Interviewer: The target is a bacterial cobalt ABC transporter substrate-binding protein.

Target sequence: MKKLSLAMLATLGAMTSAQAHQIWIEQADGGAVVRFGEFGENLREASPGLLDKFSKVTATLLSAMGEQKAEASKIASGFKLPFAAAAGDSIVAEDAGYPLYTWKQQDKEVRNWFYPAARLITGFAAQQPKLPLDLVPTGQPGQFKLVFKDQPKPKIKVTLTTQSGWAKEAHTDAQGLVTFDMPWQGVYVAEVSMNDKTAGERAGPNGAEPYDAVSYATTVTYEKADGLPPLPAGPPAPPSAPRK

Starting minibinder: SMTEEERQEEDNKEIEEYLKDIESIKEYLEEEGPDPEDATPMLIIARIQVNSLEQFNDEAKEEAEKLREELKQFR

Predicted starting complex, target first:
């Protein structure tokens, strides 16, 4: 009798809830690139294509020497940074000017501000928040604190995904803390999002831009050097095709 | 100081607003209108709103899980 059900059980573990498109930071051989897509699906969007929607991706290298800010350069597969994180460093990146999206709801327009952001860490030494929605290491292995506009946020779901698409979810506690076991070597991306229905105005290239809500999405990338052999990445998903 | 009943009424209003917004995005995505460039940000927004909806109570969490599954049809 064949063990067909065992193969299905393995794929069930990889079919946890899909996350929205987000940015995250990848680093290899001293280079860093901000990607847009879905890390767990091995989907990286391209230019021409969805990368062309971004207004300006900015990043900050956080090191013992201080902060180095820069604008990323768009390339075919992401946004290249002019720096990389060495051990002890971290990076934050964001596009605070992503174009507002509007749609009709009955007789009115709803205007929404999508706020993509990412952090890359090289270890779990405690860090201060730098992003409006931020998931910062606390000093304890595998532990993050979720902060929104400098306030801890309890009861928020955080999803940890490996390069294979395996994922685990947890909720922040009363102090905004969440801890993950990371048994494998390789790249992990933690993801969190929050919607803020407080209307307001933002600065834009042609003056103030009113909005009805902000949708924040923040990731944190960590490459773990030790542990069980890494889970293999899934096959690359094709980027979204440009349309006319 | 808000009573428990007043707090529940405010939560119910917020839940209703999230359900309305998510449904309007679903209707937009189900129609033949949007370019992929427009559909992807709208789907991002809907999924983030679903994540916020689930935080209110157990009933809202059940609804959010149903909506999250429904949104998978759009990519």
């Amino acid at each position: 009798m064949k063990k067909l059900s065992l193969a299905m059980l393995a794929t069930l573990g990889a079919m946890t809830s899909a996350q929205a498109h987000q940015i995250w930071i990848e680093q290899a051989d001293g280079g860093a690139v901000v990607r847009f897509g879905e890390f767990g699906e091995n989907l990286r969007e391209a230019s021409p294509g969805l990368l062309d929607k971004f207004s300006k991706v900015t990043a900050t290298l956080l090191s013992a020497m201080g902060e180095q800010k820069a604008e990323a350069s768009k390339i075919a597969s992401g946004f290249k940074l002019p720096f990389a994180a060495a051990a002890g460093d971290s990076i934050v990146a964001e596009d605070a000017g992503y174009p507002l999206y509007t749609w009709k709801q009955q007789d009115k327009e709803v205007r929404n501000w999508f706020y993509p952001a990412a952090r890359l860490i090289t270890g779990f030494a405690a860090q201060q928040p730098k992003l409006p929605l931020d998931l910062v290491p606390t000093g304890q292995p595998g532990q993050f604190k979720l902060v929104f506009k400098d306030q801890p946020k309890p009861k928020i779901k955080v999803t940890l995904t490996t390069q294979s698409g395996w994922a685990k979810e947890a909720h922040t506690d009363a102090q905004g803390l969440v801890t993950f076991d990371m048994p494998w070597q390789g790249v992990y991306v933690a993801e969190v999002s929050m919607n803020d229905k407080t209307a307001g105005e933002r600065a834009g290239p042609n003056g103030a831009e009113p909005y009805d809500a902000v949708s924040y999405a923040t990731t944190v990338t960590y490459e773990k050097a030790d542990g069980l052999p890494p889970l293999p990445a899934g096959p690359p998903a094709p980027p979204s095709a440009p349309r006319k | 100081s808000m009573t428990e009943e007043e707090r529940q009424e405010e939560d119910n209003k917020e839940i209703e607003e999230y359900l309305k917004d998510i449904e309007s995005i679903k209707e937009y995505l189900e129609e033949e209108g949007p370019d992929p460039e427009d559909a992807t940000p709208m789907l991002i927004i809907a999924r983030i709103q679903v994540n916020s909806l689930e935080q209110f109570n157990d009933e809202a969490k059940e609804e959010a899980e149903k909506l999250r599954e429904e949104l998978k049809q759009f990519r």

Designer: The structures and binding effects here are all model predictions, so experiments might show something different.

Interviewer: Does mutating the binder's serine 24 to glycine make the association less stable?

Designer: No, the predicted association becomes more stable. In helix 1, Ser24 hydrogen-bonds to the target's Trp103 and Gln105, while Gly24 only grazes Trp103 and Lys104. The binder's Asp21 now rests against Trp103, so removing the side chain may let the helix settle against that ring. This mutant becomes the current lead.

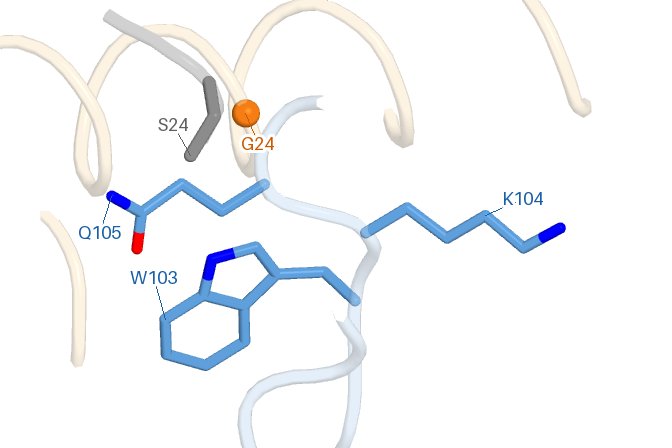
Serine 24 to glycine near target Trp103, Lys104 and Gln105, with the old side chain gray, the new one orange and target residues blue. These views use one predicted model apiece and draw its polar contacts as dashes; the text goes by what most predictions agree on, which may be fewer bonds.

Interviewer: Is isoleucine 25 to leucine tolerated without loss of affinity?

Designer: Yes, predicted affinity is about unchanged. Both side chains reach from helix 1 to the target's Trp103, and their equal size and hydrophobic character probably let either cover the ring. The current lead keeps Ile25.

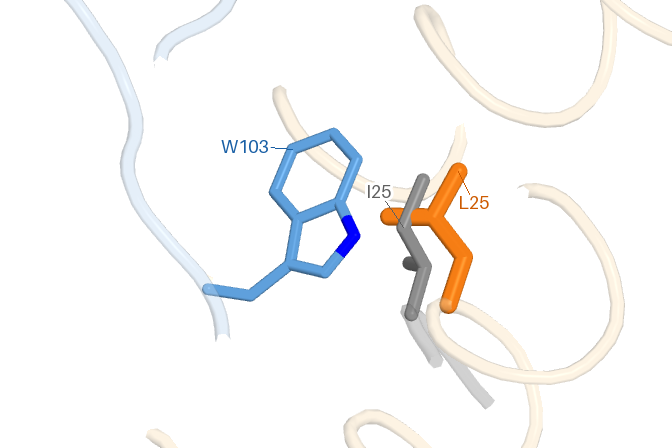
Isoleucine 25 to leucine beside target Trp103.

Interviewer: If lysine 20 to alanine went in, would the complex be more or less stable?

Designer: About equally stable, as modelled. Lys20 in helix 1 lies against the target's Gln105 and Gln106, and alanine retains only the Gln105 contact. The long, charged side chain seems to add little, and the mutation is not kept.

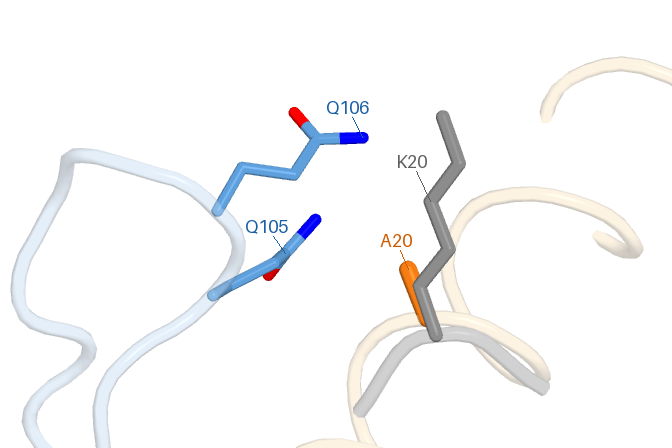
Lysine 20 to alanine with target Gln105 and Gln106.

Interviewer: Take the arginine 75 to leucine mutant: does binding drop?

Designer: No, predicted binding holds steady. The binder's last residue gives up a salt bridge to the target's Glu38, and leucine finds no lasting partner. A bridge at a chain end may be worth little, or new hydrogen bonds from the binder's Ile48 backbone and Gln49 may compensate. Arg75 stays.

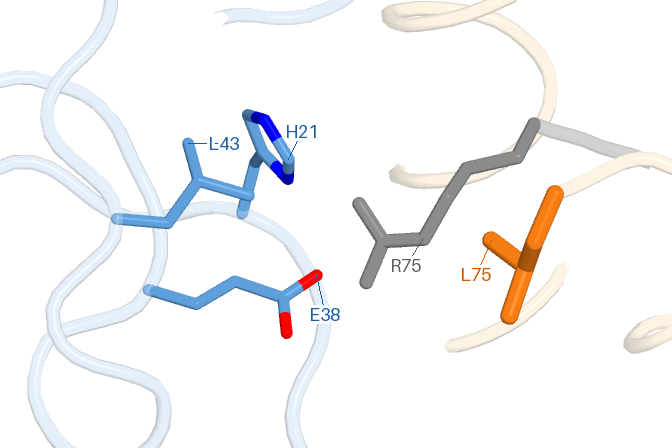
Arginine 75 to leucine with target His21, Glu38 and Leu43.

Interviewer: Would I regret ordering glutamate 54 to lysine?

Designer: Probably, as predicted binding gets worse. Glu54 in helix 2 forms a salt bridge with the target's Lys157. Lysine puts a positive charge beside another, and exchanging attraction for repulsion is the likely cost. The current lead keeps its glutamate.

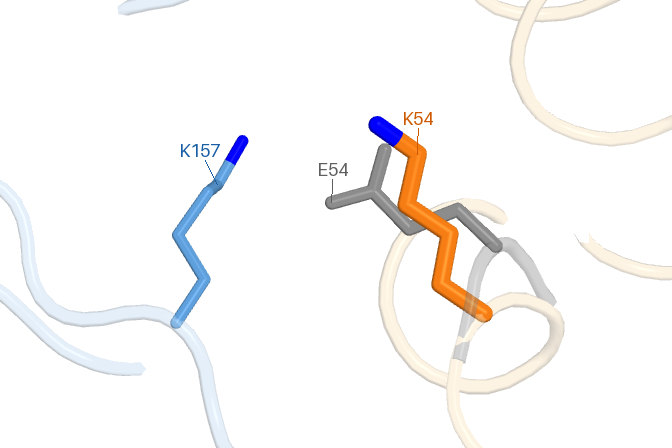
Glutamate 54 to lysine next to target Lys157.

Interviewer: After glutamine 55 to methionine, how well does the binder bind?

Designer: About as well as before, by prediction. Either residue leans from helix 2 onto the target's Ile156, so the more hydrophobic side chain apparently finds little extra to bury. Gln55 remains.

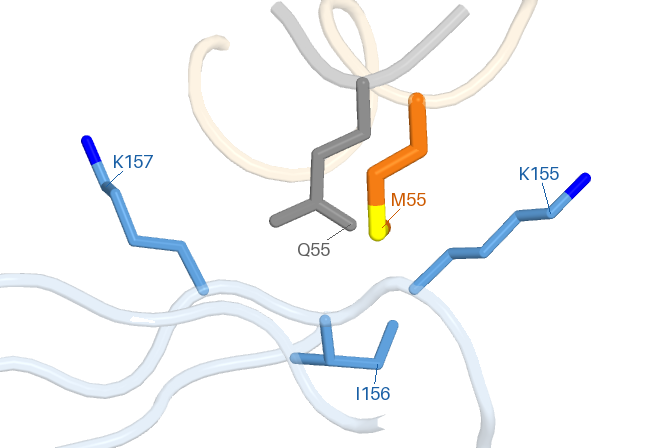
Glutamine 55 to methionine alongside target Lys155, Ile156 and Lys157.

Interviewer: Does tyrosine 18 to asparagine destabilize the association?

Designer: Yes, the modelled association is less stable. Tyr18 in helix 1 lies against the target's Asn195 and Lys197 and hydrogen-bonds to the Asn195 backbone. Asparagine offers just a hydrogen bond to Lys197, which probably cannot replace the ring's reach and packing surface. Tyr18 is retained.

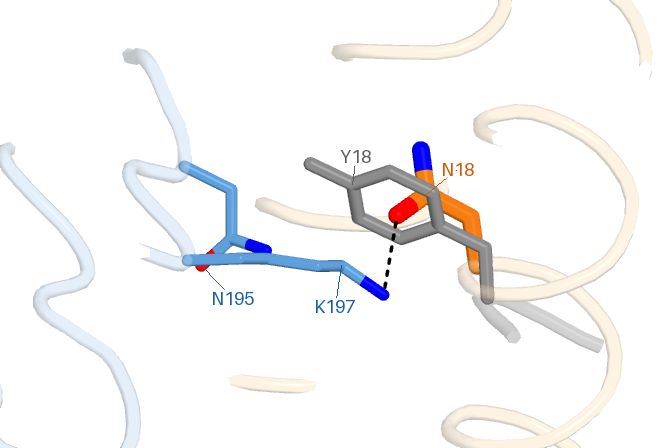
Tyrosine 18 to asparagine with target Asn195 and Lys197.

Interviewer: Can the binder take glutamate 54 to asparagine without losing affinity?

Designer: No, it is predicted to lose affinity. Asparagine still touches the target's Lys157 but cannot form the salt bridge. Since a neutral residue and a positive one both do worse here, the negative charge itself seems valuable, and Glu54 stays.

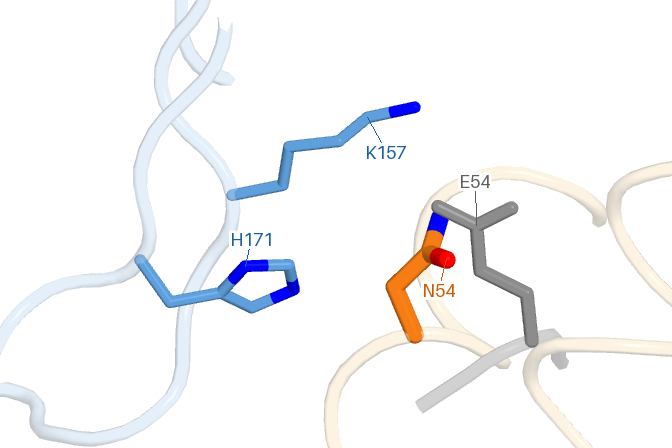
Glutamate 54 to asparagine near target Lys157 and His171.

Interviewer: With isoleucine 44 to glutamine, is the complex more or less stable?

Designer: Its computed stability is about the same. Ile44 in helix 2 nestles against the target's His21, Phe36 and Phe114, and glutamine trades Phe36 for Ala20. The binder's Glu37 also gains a salt bridge to the target's Lys53, which may offset placing a polar group among aromatic rings. The current lead is unchanged.

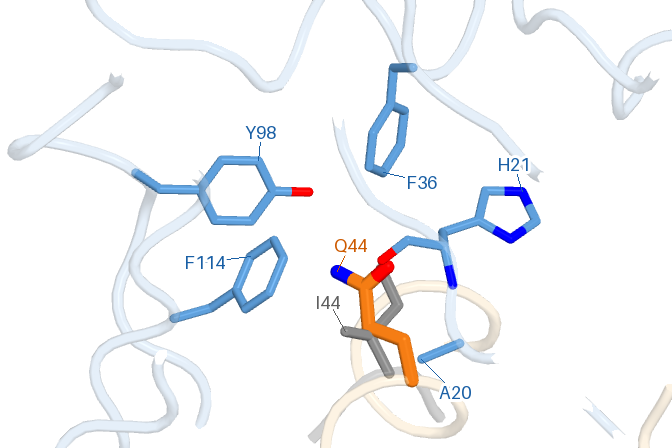
Isoleucine 44 to glutamine among target Ala20, His21, Phe36, Tyr98 and Phe114.

Interviewer: Judge the arginine 68 to glutamate mutant: does binding drop?

Designer: Yes, it drops in the prediction. Arg68 in helix 3 sits near the target's Lys157, so reversing its charge looks attractive, but glutamate forms no bridge and merely brushes the target's Ala18. Elsewhere, binder Asp21 leaves target Trp103, and binder Asp38 loses its hydrogen bond to target Tyr101. The local contacts don't explain the result. Arg68 stays.

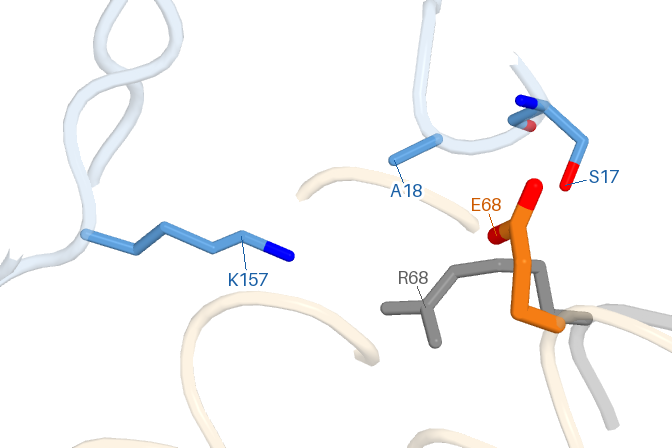
Arginine 68 to glutamate with target Ser17, Ala18 and Lys157.

Interviewer: Is proline 41 to leucine something I'd regret ordering?

Designer: Not really, since expected binding is unchanged. Pro41 in helix 2 sits against the target's Tyr98 and Tyr101, and leucine also reaches Phe114. That gain may be cancelled as binder Ile45 loses touch with target Trp103 and binder Asp38 loses its hydrogen bond to Tyr101. The proline is kept.

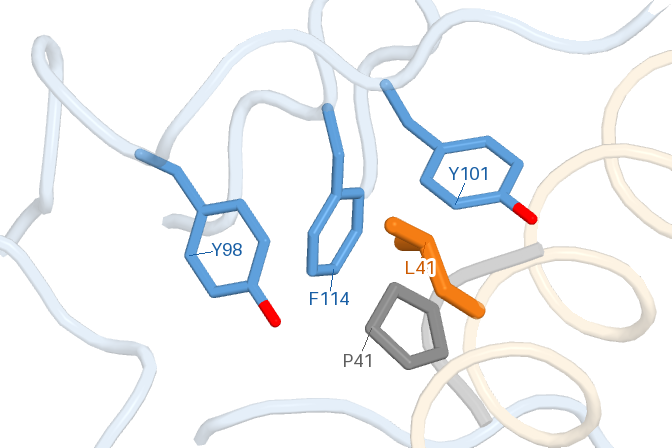
Proline 41 to leucine beside target Tyr98, Tyr101 and Phe114.

Interviewer: How well does it bind after isoleucine 48 to methionine?

Designer: Far less well, according to the prediction. Ile48 in helix 2 fits against the target's Phe114, Ser193, Met194, Asn195 and Ser215. Methionine extends to Tyr216 and Ala217 but stops packing against Met194 and Asn195, though a backbone hydrogen bond to Asn195 appears. The binder's Asn51 also loses its hydrogen bond to Ser193. The site probably suits a compact, branched shape, with a longer chain disturbing its neighbours. Ile48 stays.

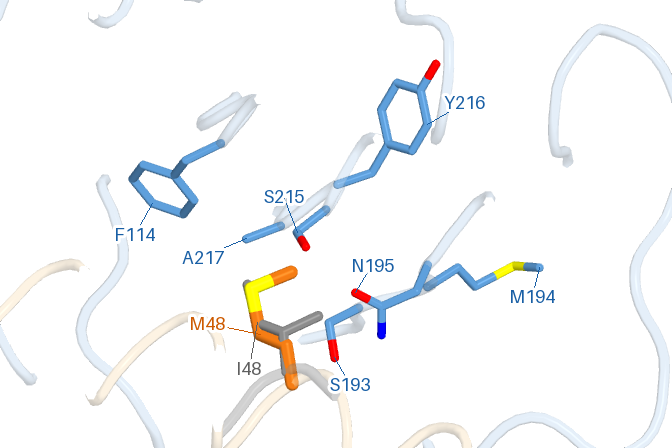
Isoleucine 48 to methionine amid target Phe114, Ser193, Met194, Asn195, Ser215, Tyr216 and Ala217.

Interviewer: Does aspartate 21 to glutamate make the association less stable?

Designer: Yes, predicted stability falls. Both acids reach from helix 1 to form a salt bridge with the target's Lys197, but only aspartate also rests against Trp103. With charge conserved, the extra methylene probably spoils the fit, so the current lead retains Asp21.

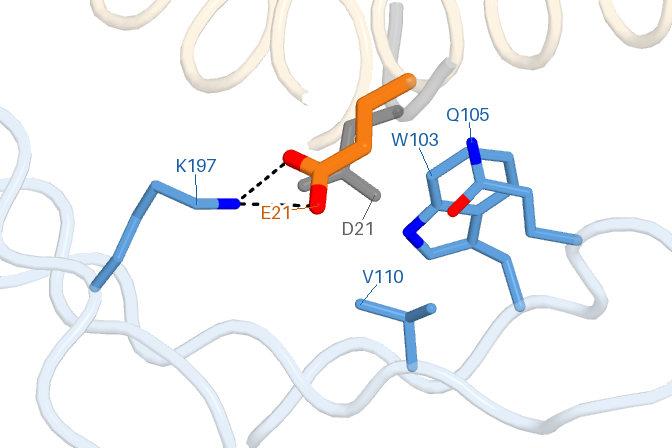
Aspartate 21 to glutamate with target Trp103, Gln105, Val110 and Lys197.

Interviewer: Is aspartate 35 to methionine tolerated?

Designer: No, computed affinity declines. Neither residue at this loop position makes a persistent contact with the target. A few contacts shift elsewhere, including the loss of binder Asp21 against target Trp103, but they give no clear explanation. The mutation is dropped.

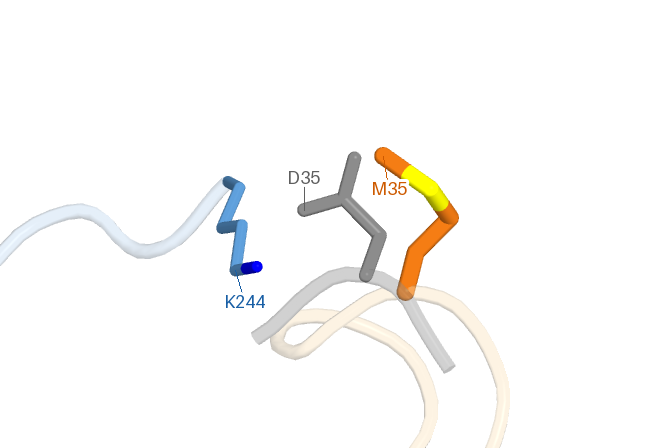
Aspartate 35 to methionine, shown with target Lys244.

Interviewer: If glutamine 49 to lysine went in, would the complex be more or less stable?

Designer: More stable, as modelled. Gln49 in helix 2 simply lies against the target's Asn195. Lysine keeps that contact, adds packing against Trp103, and hydrogen-bonds to Asn112 and Asn195. Its long hydrocarbon stem and amino tip seem to suit this mixed surface well enough to outweigh the like charge of the target's nearby Lys197. The current lead now carries Gly24 and Lys49.

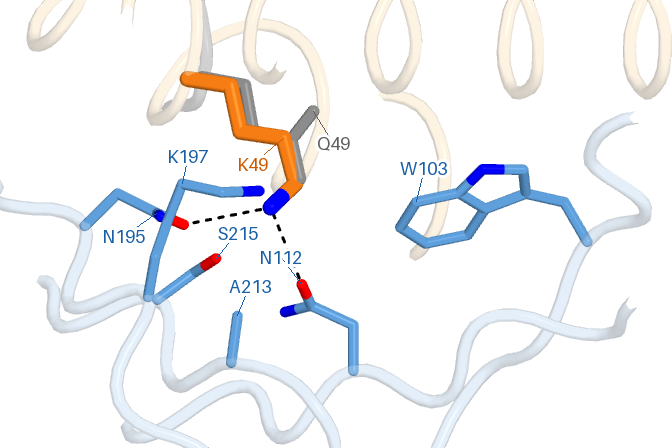
Glutamine 49 to lysine among target Trp103, Asn112, Asn195 and Lys197.

Interviewer: Consider isoleucine 25 to valine: does binding drop?

Designer: Yes, it is predicted to drop. Valine still touches the target's Trp103, but the binder's Asp21 shifts from that ring to the target's Gln105. Leucine is tolerated here and valine is one carbon smaller, so the position probably needs the bulk. Ile25 remains.

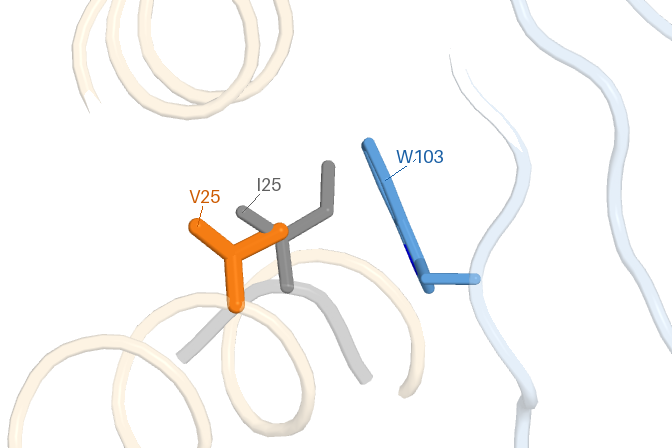
Isoleucine 25 to valine against target Trp103.

Interviewer: Would I regret lysine 20 to glutamate, binding-wise?

Designer: Not really, as predicted binding is about the same. In the current lead Lys20 only skims the target's Gln105, and glutamate does likewise. Together with the alanine mutant, this suggests charge matters little here. Lys20 stays.

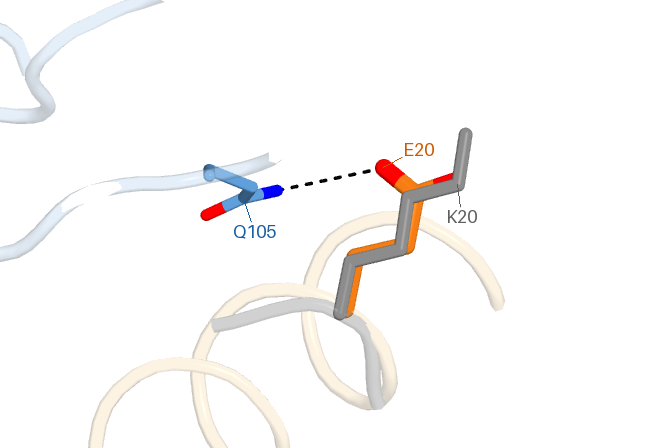
Lysine 20 to glutamate near target Gln105.

Interviewer: After tyrosine 28 to tryptophan, how well does it bind?

Designer: It is expected to bind about as well as before. Tyr28 in helix 1 has glancing contact with the target's Thr102 and Trp103. The larger ring settles against Trp103, but that brings no evident benefit, and the mutation is not carried forward.

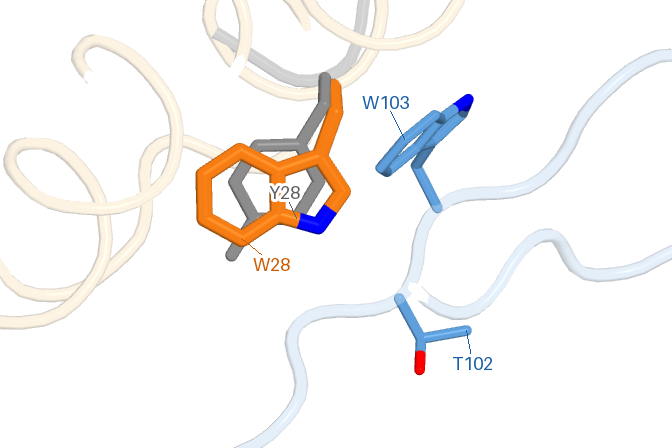
Tyrosine 28 to tryptophan beside target Thr102 and Trp103.

Interviewer: Which design comes out best overall?

Designer: The one combining serine 24 to glycine with glutamine 49 to lysine. It is predicted to bind better than the starting design, and its interface is modelled with confidence.

Final sequence: SMTEEERQEEDNKEIEEYLKDIEGIKEYLEEEGPDPEDATPMLIIARIKVNSLEQFNDEAKEEAEKLREELKQFR

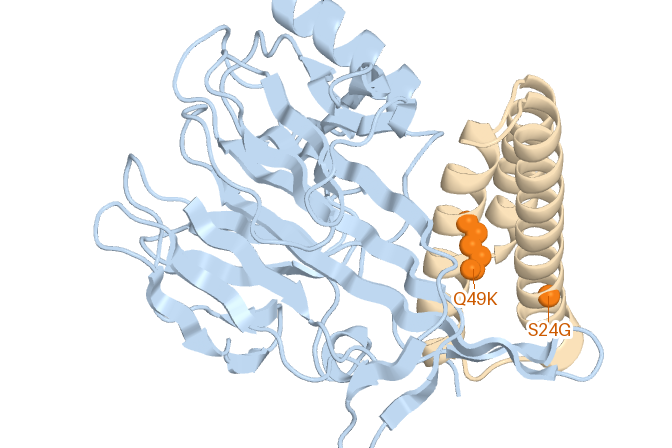
The whole final complex, with the target pale blue, the binder pale orange and the changes at positions 24 and 49 as orange spheres.

Interviewer: So what does this target want from a binder?

Designer: The predictions favor a helix 2 that lays hydrophobic side chains at 41, 42, 44, 45 and 48 across the target's aromatic surface, including Tyr101, Trp103 and Phe114. Position 48 strongly prefers isoleucine to methionine, while 41 accepts leucine and 44 accepts glutamine. Around that core, they favor Lys49 hydrogen-bonding to the target's Asn112 and Asn195, and Glu54 pairing with its Lys157.

On helix 1, they favor a close fit around the target's Trp103: glycine at 24, a residue the size of isoleucine or leucine at 25, and a short acid at 21 that also pairs with the target's Lys197. The binder's Tyr18 supplies a ring and a hydrogen bond at the target's Asn195.

They argue against shrinking binder residues 18 or 25, lengthening 21 or 48, and removing the negative charge at 54. Methionine at 35 and glutamate at 68 are also disfavored, for unclear reasons. Positions 20, 28, 55 and 75 tolerate the mutations tried, without a predicted gain in binding.